The target is the Mth938-like domain-containing protein: MKLQPDSNQASYSISAQGQGFVEVNHVRHLQGICLGTDAAPEPWGCAGFAALTEADFTRLIALRPEIVIIGTGTQQQFPHPSLLQPLMAQGIGFEVMNTAAACRTYNILASEGRRVVAGLVVSPTNTGTPDDL

The starting binder is a nanobody, numbered sequentially along its chain: EVQLVESGGGLVQPGGSLTLSCAASGFTLSSNFNAWYRQAPGKKRELVAGIDPGGDTAYMDSVKGRFTISRDNAKNSVYLQMNSLRAEDTAVYYCATWLSSLLRRRGGNPVLWGQGTLVTVSS

Folding the sequences together gives this model.
């Protein structure tokens, strides 16, 4: 587990990440979530990357992001550009990466005072031991 | 040091064709999401077409079947082939790319814009 100093002003930061989970403010989530620096985690992308829709990305915009970080699970996968049209149409900055990298990037941007929103796909837990960051 | 430069705009008659080019320098286009936008006088800038690193494309409804976005990795360039042009296609066309390196700049937006190229469709 990697602790972040309270030097960022975000109400919500990612306190740990591993196989099958993401923790926000020390609360573990076993399914995909979206969150923002002042928006509490909510279920997002719970049926996995392949099931994402344009509406899922529109939900991220409703959190009024300056920047959107997309975590696609264990591996980076690019959503079809048609799914990203809501973000692209508004000229919102976004980056797509695996979920572990997305968690780290979210925390870095939040610590810099940026208004960041993350949509994080969480891969299903296998029967093995969970990992922490 | 990083930039996008559009070219190929001009005056064309309705039903005509143009090819817009966008050359990137200082970074590799093929690793990023790239898009063409346009802005008509008095209107908001709108997305026209996008292409992802894998080569998958998407288009706004009003240009589907008429416009084609493509990328030439060897030339580090993105193109917009515009066919069957209409008066309502008149706009300044902008190339855009989403750069992760800009994400880290203080106050920076990861979207890099070109200067724009004017397309006028008029008889």
């Amino acid at each position: 587990m990697k602790l972040q100093p309270d030097s960022n002003q975000a109400s919500y930061s990612i306190s740990a990440q591993g196989q099958g989970f993401v923790e926000v403010n020390h609360v573990r989530h076993l399914q995909g979530i979206c969150l923002g620096t002042d928006a509490a985690p909510e279920p997002w992308g719970c049926a996995g990357f392949a099931a994402l829709t344009e509406a899922d990305f529109t939900r991220l915009i409703a959190l009024r992001p300056e920047i959107v970080i997309i975590g696609t699970g264990t591996q980076q996968q690019f959503p079809h550009p048609s799914l990203l049209q809501p973000l692209m149409a508004q000229g919102i900055g976004f980056e797509v990466m695996n979920t572990a990298a997305a968690c780290r990037t979210y925390n870095i941007l939040a610590s810099e005072g940026r208004r960041v929103v993350a949509g994080l796909v969480v891969s299903p837990t296998n029967t093995g031991t969970p990992d922490d960051l | 040091e990083v930039q996008l430069v559009e070219s190929g705009g001009g005056l064309v008659q309705p039903g005509g064709s143009l090819t817009l080019s966008c050359a990137a320098s200082g970074f590799t286009l093929s690793s990023n999401f790239n898009a063409w936008y346009r802005q008509a006088p008095g209107k908001k800038r709108e997305l026209v077409a996008g292409i992802d690193p894998g080569g998958d494309t998407a288009y706004m409804d009003s240009v589907k079947g008429r416009f084609t976005i493509s990328r030439d990795n060897a030339k580090n360039s993105v193109y917009l082939q515009m066919n069957s042009l209409r008066a309502e296609d008149t706009a300044v066309y902008y190339c855009a790319t989403w750069l992760s390196s800009l994400l880290r700049r203080r106050g920076g937006n990861p979207v890099l814009w070109g200067q724009g190229t004017l397309v006028t469709v008029s008889s």

All structures and binding effects described here are computed rather than measured.

## Round 1: D56L and Y59N

Once D56L and Y59N are made, the binder is predicted to grip the target more tightly than the starting design does. In CDR2, Asp56 lies against the target's His80 and Pro81, whereas leucine meets only His80. Asn59 gives up the tyrosine's faint contact with target Gln85. Elsewhere, binder Met60 now reaches Gln85 and binder Phe33 reaches target Met88, so the benefit may be indirect. Both swaps are carried forward in what becomes the current lead.

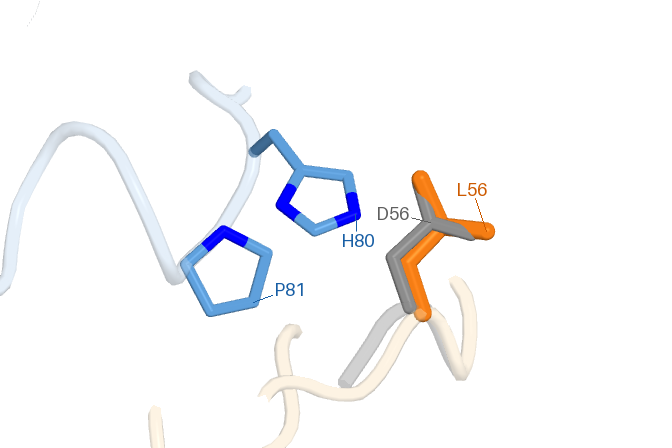
D56L beside target His80 and Pro81, with the old side chain gray, the new one orange and target residues blue. The close-ups each come from a single predicted structure, whose polar contacts are dashed; the text goes by what most predictions agree on, which may be fewer bonds.

## Round 2: D52Y and R105E

D52Y and R105E are evaluated together, and the computed effect on binding is unfavorable. In CDR2, Asp52 touches only target Pro81, while tyrosine adds Phe78, Pro79 and Leu84 and a hydrogen bond to the Pro79 backbone. The pose shifts, however, and binder Phe33 loses target Phe78, Leu84 and Val96, suggesting that the two rings compete for one surface. CDR3 position 105 grazes target Arg114 with either charge. Neither swap is kept.

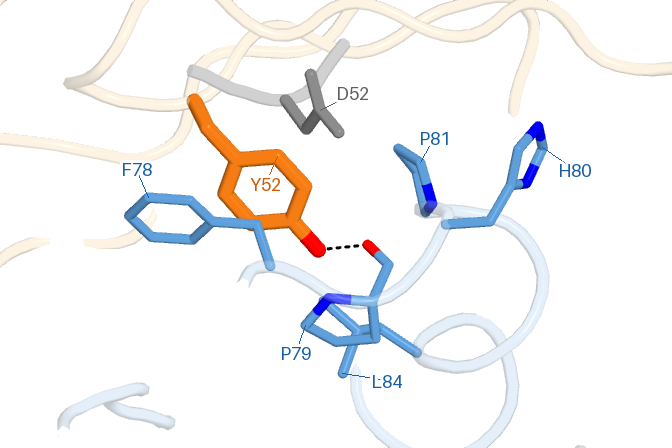
D52Y with target Phe78, Pro79, His80, Pro81 and Leu84.

## Round 3: I51Y and S100H

Carrying I51Y and S100H, the binder forms a modelled interaction far weaker than that of the current lead. Tyr51 in CDR2 loses the isoleucine's marginal contact with target Pro81. His100 in CDR3 rests against target Glu95, as serine does, and adds a backbone hydrogen bond to it. Binder Phe33 leaves target Met88, but these small changes do not explain so large a loss. The pair is dropped.

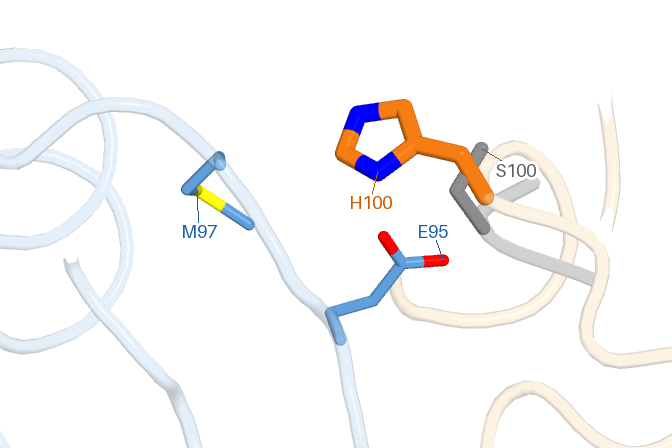
S100H with target Glu95 and Met97.

## Round 4: P53K

Adding P53K is expected to make binding far weaker. Proline and lysine at this CDR2 position both contact target Phe78, but with lysine present, binder Phe33 no longer does. Proline restricts the backbone and may hold the loop in a shape that lets both binder residues share the target ring. Pro53 stays.

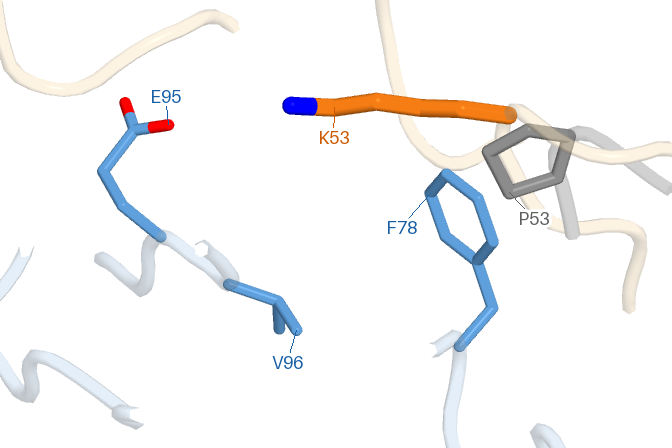
P53K with target Phe78, Glu95 and Val96.

## Round 5: L56E and S100R

Predicted affinity after L56E and S100R stands about level with that of the current lead. Glu56 in CDR2 keeps target His80 and adds Pro81. Where Ser100 simply rests on target Glu95, arginine adds a salt bridge and a backbone hydrogen bond, and also bonds to target Gln76 and the Val96 backbone. The cost of desolvating and ordering long charged side chains may cancel these gains. The lead is unchanged.

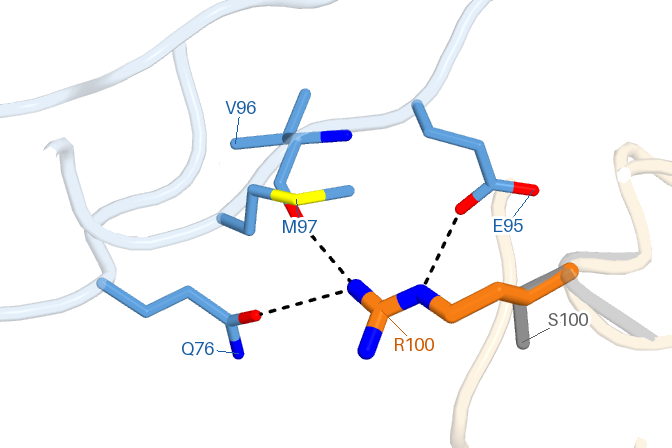
S100R with target Gln76, Glu95, Val96 and Met97.

## Round 6: F33V, L56Y and L103W

Once F33V, L56Y and L103W are made, the binder is predicted to hold the target far more loosely. In the lead, CDR1's Phe33 covers target Phe78, Leu84, Met88, Phe94 and Val96, CDR2's Leu56 meets target His80, and CDR3's Leu103 meets target Ile67, Glu95 and Leu109. The variant cannot be placed reliably, so its contacts are unknown. Valine may be too small to replace the ring, but no swap can be singled out, and all are discarded.

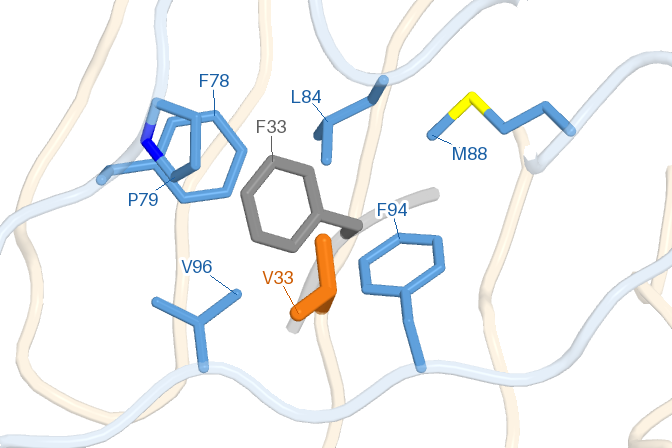
F33V with target Phe78, Leu84, Met88, Phe94 and Val96.

## Round 7: F33Y, L56D and A58V

For F33Y, L56D and A58V, the computed verdict is strongly favorable. Tyr33 keeps the ring's contacts with target Phe78, Leu84, Met88 and Phe94, gives up Val96, and hydrogen-bonds to the Pro79 backbone. Tyrosine plausibly suits a hydrophobic patch edged by an available backbone group. In CDR2, the restored Asp56 regains target Pro81 alongside His80, and Val58 offers more nonpolar surface than alanine to the same target residues, Pro81 and Ser82. The credit cannot be divided, and all three enter the current lead.

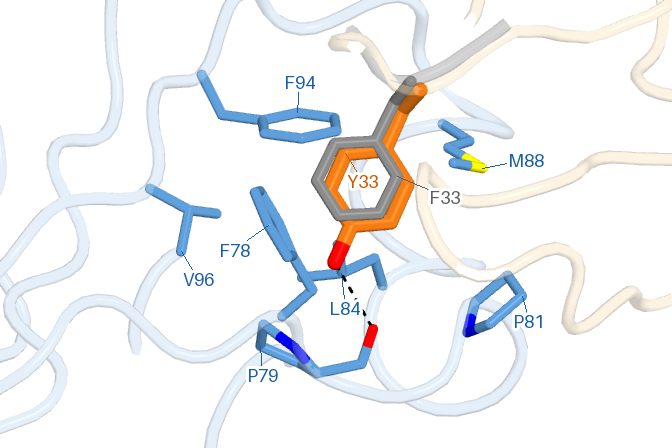
F33Y with target Phe78, Pro79, Leu84, Met88 and Phe94.

## Round 8: R104D and G107Q

With R104D and G107Q in CDR3, the modelled interaction roughly matches that of the current lead. Asp104 forfeits the arginine's salt bridge to target Glu95, and Gln107 brushes only Arg114, where glycine also brushes Glu112 on the target. Binder Ser100 and Leu103 lose packing too. The salt bridge therefore appears dispensable, although the swaps are not adopted.

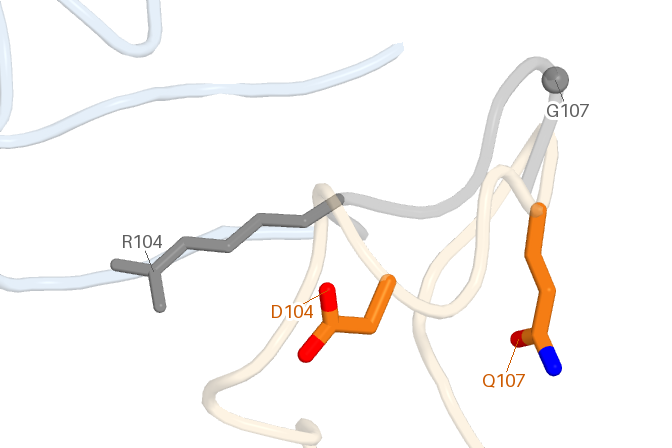
G107Q and R104D, with the old binder laid onto the new pose.

## Round 9: L103I

Adding L103I is expected to make little difference to binding. Isoleucine at this CDR3 position keeps target Ile67 and Glu95 but no longer reaches Leu109. The site seems to tolerate either branching pattern in a hydrophobic side chain of this size. Leu103 is retained.

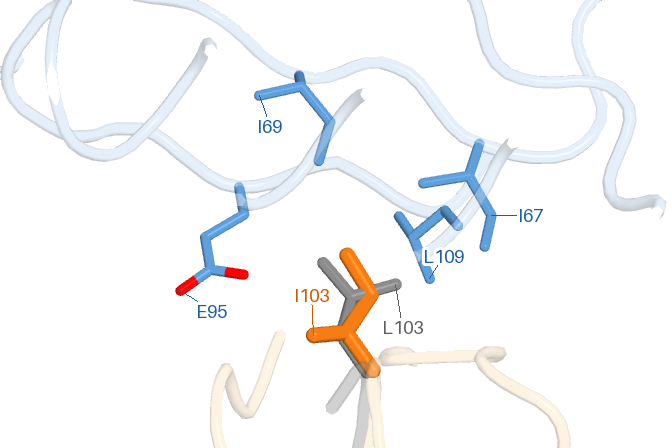
L103I with target Ile67, Ile69, Glu95 and Leu109.

## Round 10: P53A, V58L and S100D

Computed affinity after P53A, V58L and S100D falls below that of the current lead. In CDR2, Ala53 loses the proline's contact with target Phe78, while the longer Leu58 adds target Gln85 to Pro81 and Ser82. In CDR3, Asp100 still lies against target Glu95 but now brings a like charge close to it. Lost packing and repulsion are both plausible causes, and the set is rejected.

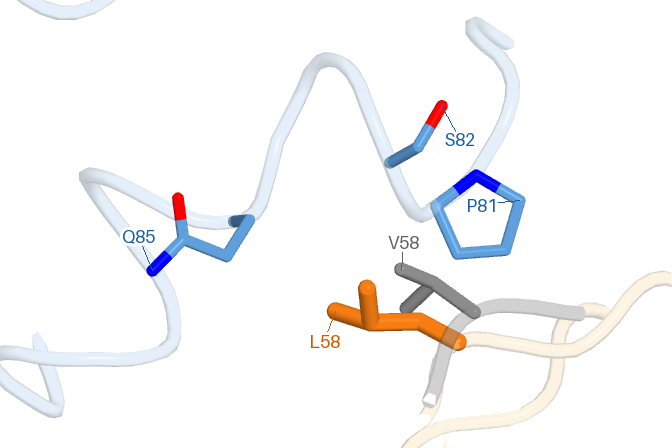
V58L with target Pro81, Ser82 and Gln85.

## Round 11: G50W and L103W

Once G50W and L103W are made, the predicted grip is far looser than the current lead's. Gly50 in CDR2 scarcely meets target Pro81, whereas tryptophan spreads over Pro81, Leu84 and Met88. Trp103 keeps target Ile67 and Leu109 and trades packing on Glu95 for a hydrogen bond. Although CDR3 gains other contacts, binder Tyr33 loses target Met88 and its bond to Pro79, and binder Asp56 loses target His80. Bulk at position 50 may be displacing Tyr33. Neither swap is kept.

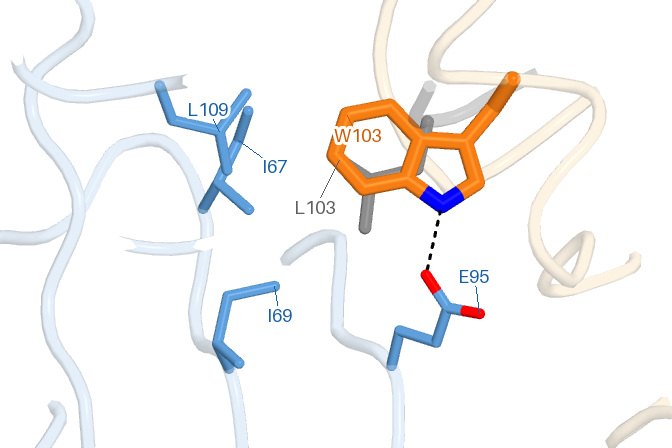
L103W with target Ile67, Ile69, Glu95 and Leu109.

## Round 12: Y33M and R106P

Y33M and R106P are assessed together, and the prediction is strongly unfavorable. Met33 touches only target Pro81 and Met88, abandoning Phe78, Leu84, Phe94 and the Pro79 hydrogen bond. A flexible chain probably cannot replace the broad ring and its hydroxyl. Pro106 loses the arginine's slight contact with target Glu112 and might also distort CDR3. The lead stands.

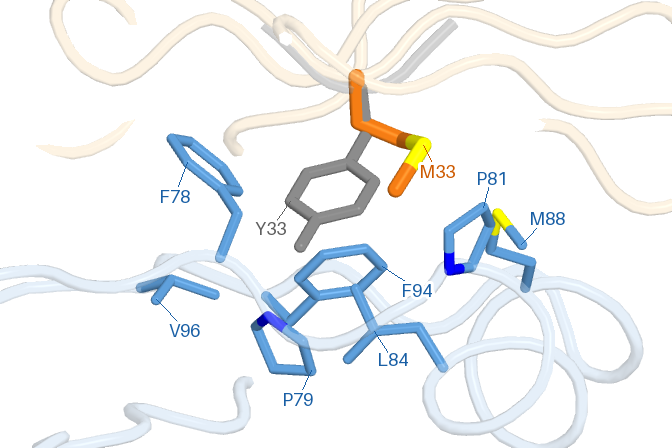
Y33M with target Phe78, Pro79, Pro81, Leu84, Met88 and Phe94.

## Round 13: S101V

Carrying S101V, the binder forms a modelled interaction stronger than that of the current lead. Ser101 in CDR3 has no stable partner, but valine nestles against target Ile67, Ile69 and Leu109 and bonds through its backbone to Glu95. The neighboring binder Leu102 also settles on the target helix at Thr105, Ile108 and Leu109. This hydrophobic burial apparently outweighs some packing lost by binder Tyr33, Ser100 and Leu103. Made alone, the swap earns the credit and joins the lead.

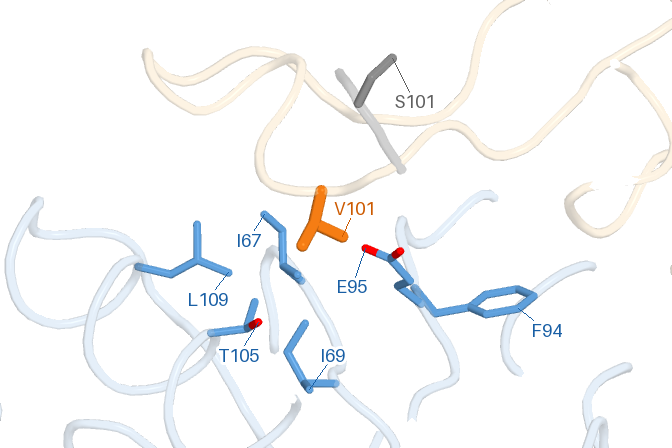
S101V with target Ile67, Ile69, Glu95 and Leu109, the old binder laid onto the new pose.

## Round 14: N34D and G107N

Adding N34D and G107N is expected to leave binding much the same. CDR1 position 34 only skims target Met88 with either side chain, and Asn107 in CDR3 loses a faint contact with target Arg114. Binder Tyr33 exchanges target Pro81 for Met88. Both swapped positions seem peripheral, and the lead is unchanged.

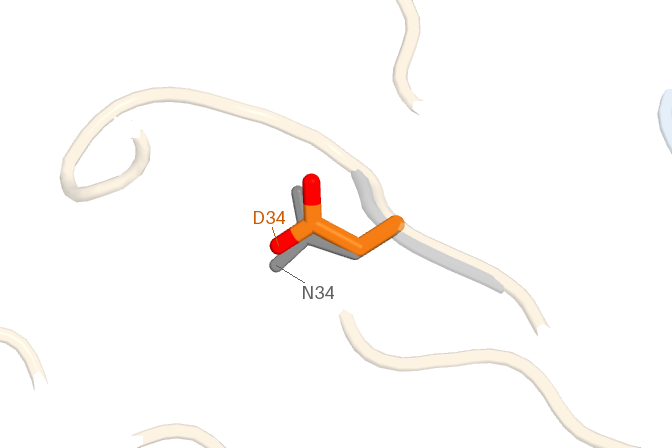
N34D, with no target residue near enough to be drawn.

## Round 15: D52F and V111H

Predicted affinity after D52F and V111H stands far below that of the current lead. Phe52 extends beyond target Pro81 to Leu84, Met88 and Phe94, while binder Tyr33 loses Pro81, Leu84 and its bond to Pro79. In CDR3, His111 turns the valine's glancing contacts into packing on target Ile92 and a hydrogen bond to the Gly91 backbone. As in round 2, a ring at position 52 appears to compete with residue 33, though neither round isolates it. Both swaps are dropped.

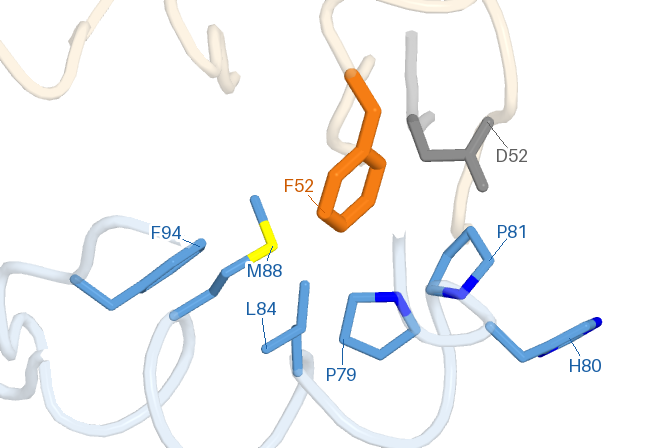
D52F with target Pro79, Pro81, Leu84, Met88 and Phe94.

## Round 16: G107L and V111I

Once G107L and V111I are made in CDR3, the binder is predicted to grip about as tightly as the current lead. Leu107 loses the glycine's slight touch on target Arg114, while Ile111 rests on target Gly91 and Gly93, which valine hardly reaches. Binder Tyr33 regains target Met88, but binder Ser100 loses a hydrogen bond to target Glu95. These small changes may offset one another, and neither swap is adopted.

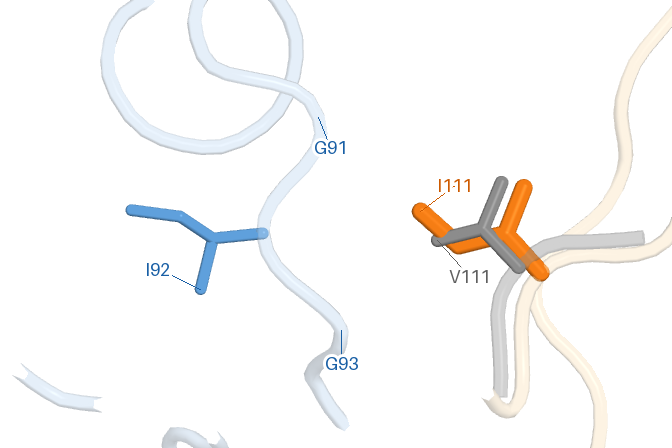
V111I with target Gly91, Ile92 and Gly93.

## Round 17: W98Q and N109R

For the CDR3 swaps W98Q and N109R, the computed effect is neutral. Gln98 keeps the tryptophan's contacts with target Gly93 and Phe94, loses Met88, and bonds to the backbone of Phe94 instead of Ile92. Arg109 gives up the asparagine's bond to the target Gly91 backbone, and binder Leu102 leaves target Leu109. Bonding to this stretch of backbone may matter more at position 98 than ring size. The lead stays as it is.

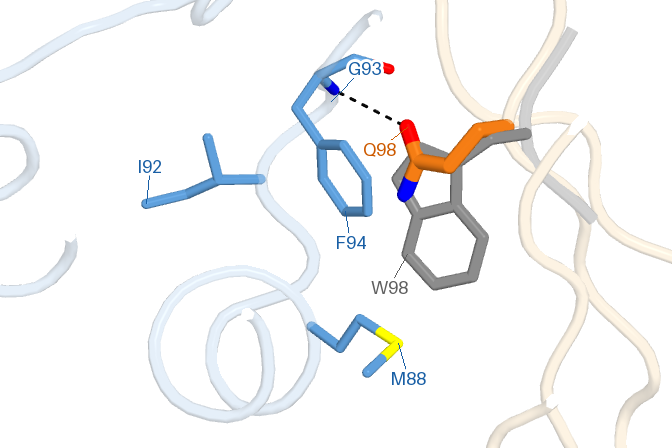
W98Q with target Met88, Ile92, Gly93 and Phe94.

## Round 18: V111I

Carrying V111I alone, the binder forms a modelled interaction about equal to that of the current lead. The added carbon again firms up contact with target Gly91 and Gly93, and binder Tyr33 again picks up target Met88. This loop probably offers too little surface to reward the extra packing, so Val111 remains.

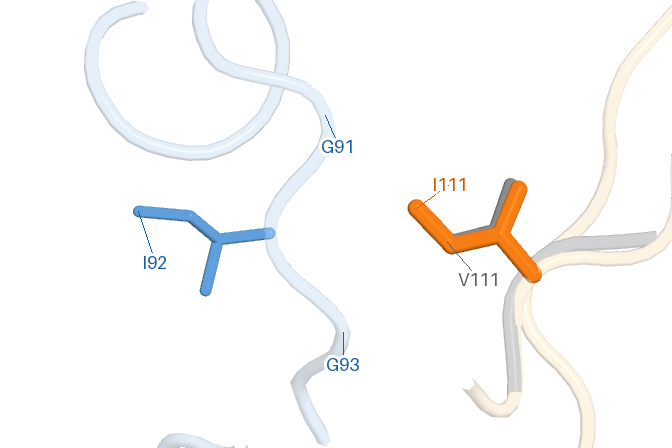
V111I beside target Gly91, Ile92 and Gly93.

## What the predictions favor

The best design overall is the lead from round 13: EVQLVESGGGLVQPGGSLTLSCAASGFTLSSNYNAWYRQAPGKKRELVAGIDPGGDTVNMDSVKGRFTISRDNAKNSVYLQMNSLRAEDTAVYYCATWLSVLLRRRGGNPVLWGQGTLVTVSS

It differs from the start by F33Y, A58V, Y59N and S101V, and is predicted to bind far better, with a confidently modelled interface.

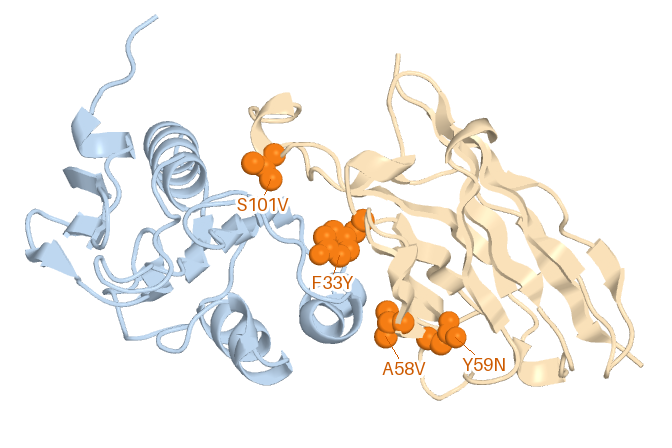
The final complex, with the target pale blue, the binder pale orange and side chains that differ from the start as orange spheres.

The predictions favor a binder that covers two hydrophobic areas. The first, around target Phe78, Pro81, Leu84 and Phe94, suits a tyrosine at binder position 33 that can also bond to the target's Pro79 backbone. The binder supports it with Pro53 and the compact Asp52, Asp56 and Val58, while framework Tyr37 and Leu47 hold target Met88. The second, spanning target Ile67, Ile69 and the helix bearing Leu109, suits aliphatic side chains such as binder Val101 and Leu102. Between them, binder position 98 accepts tryptophan or glutamine, each bonding to the target backbone.

Although most come from combined swaps, the predicted losses argue against removing the ring at binder position 33, crowding it with aromatics at 50 or 52, replacing Pro53, or placing an acid at 100 beside target Glu95. Added polar bonds and peripheral contacts bring no evident gain here. The predictions instead favor modest nonpolar additions that fill unused surface while leaving Tyr33 in place.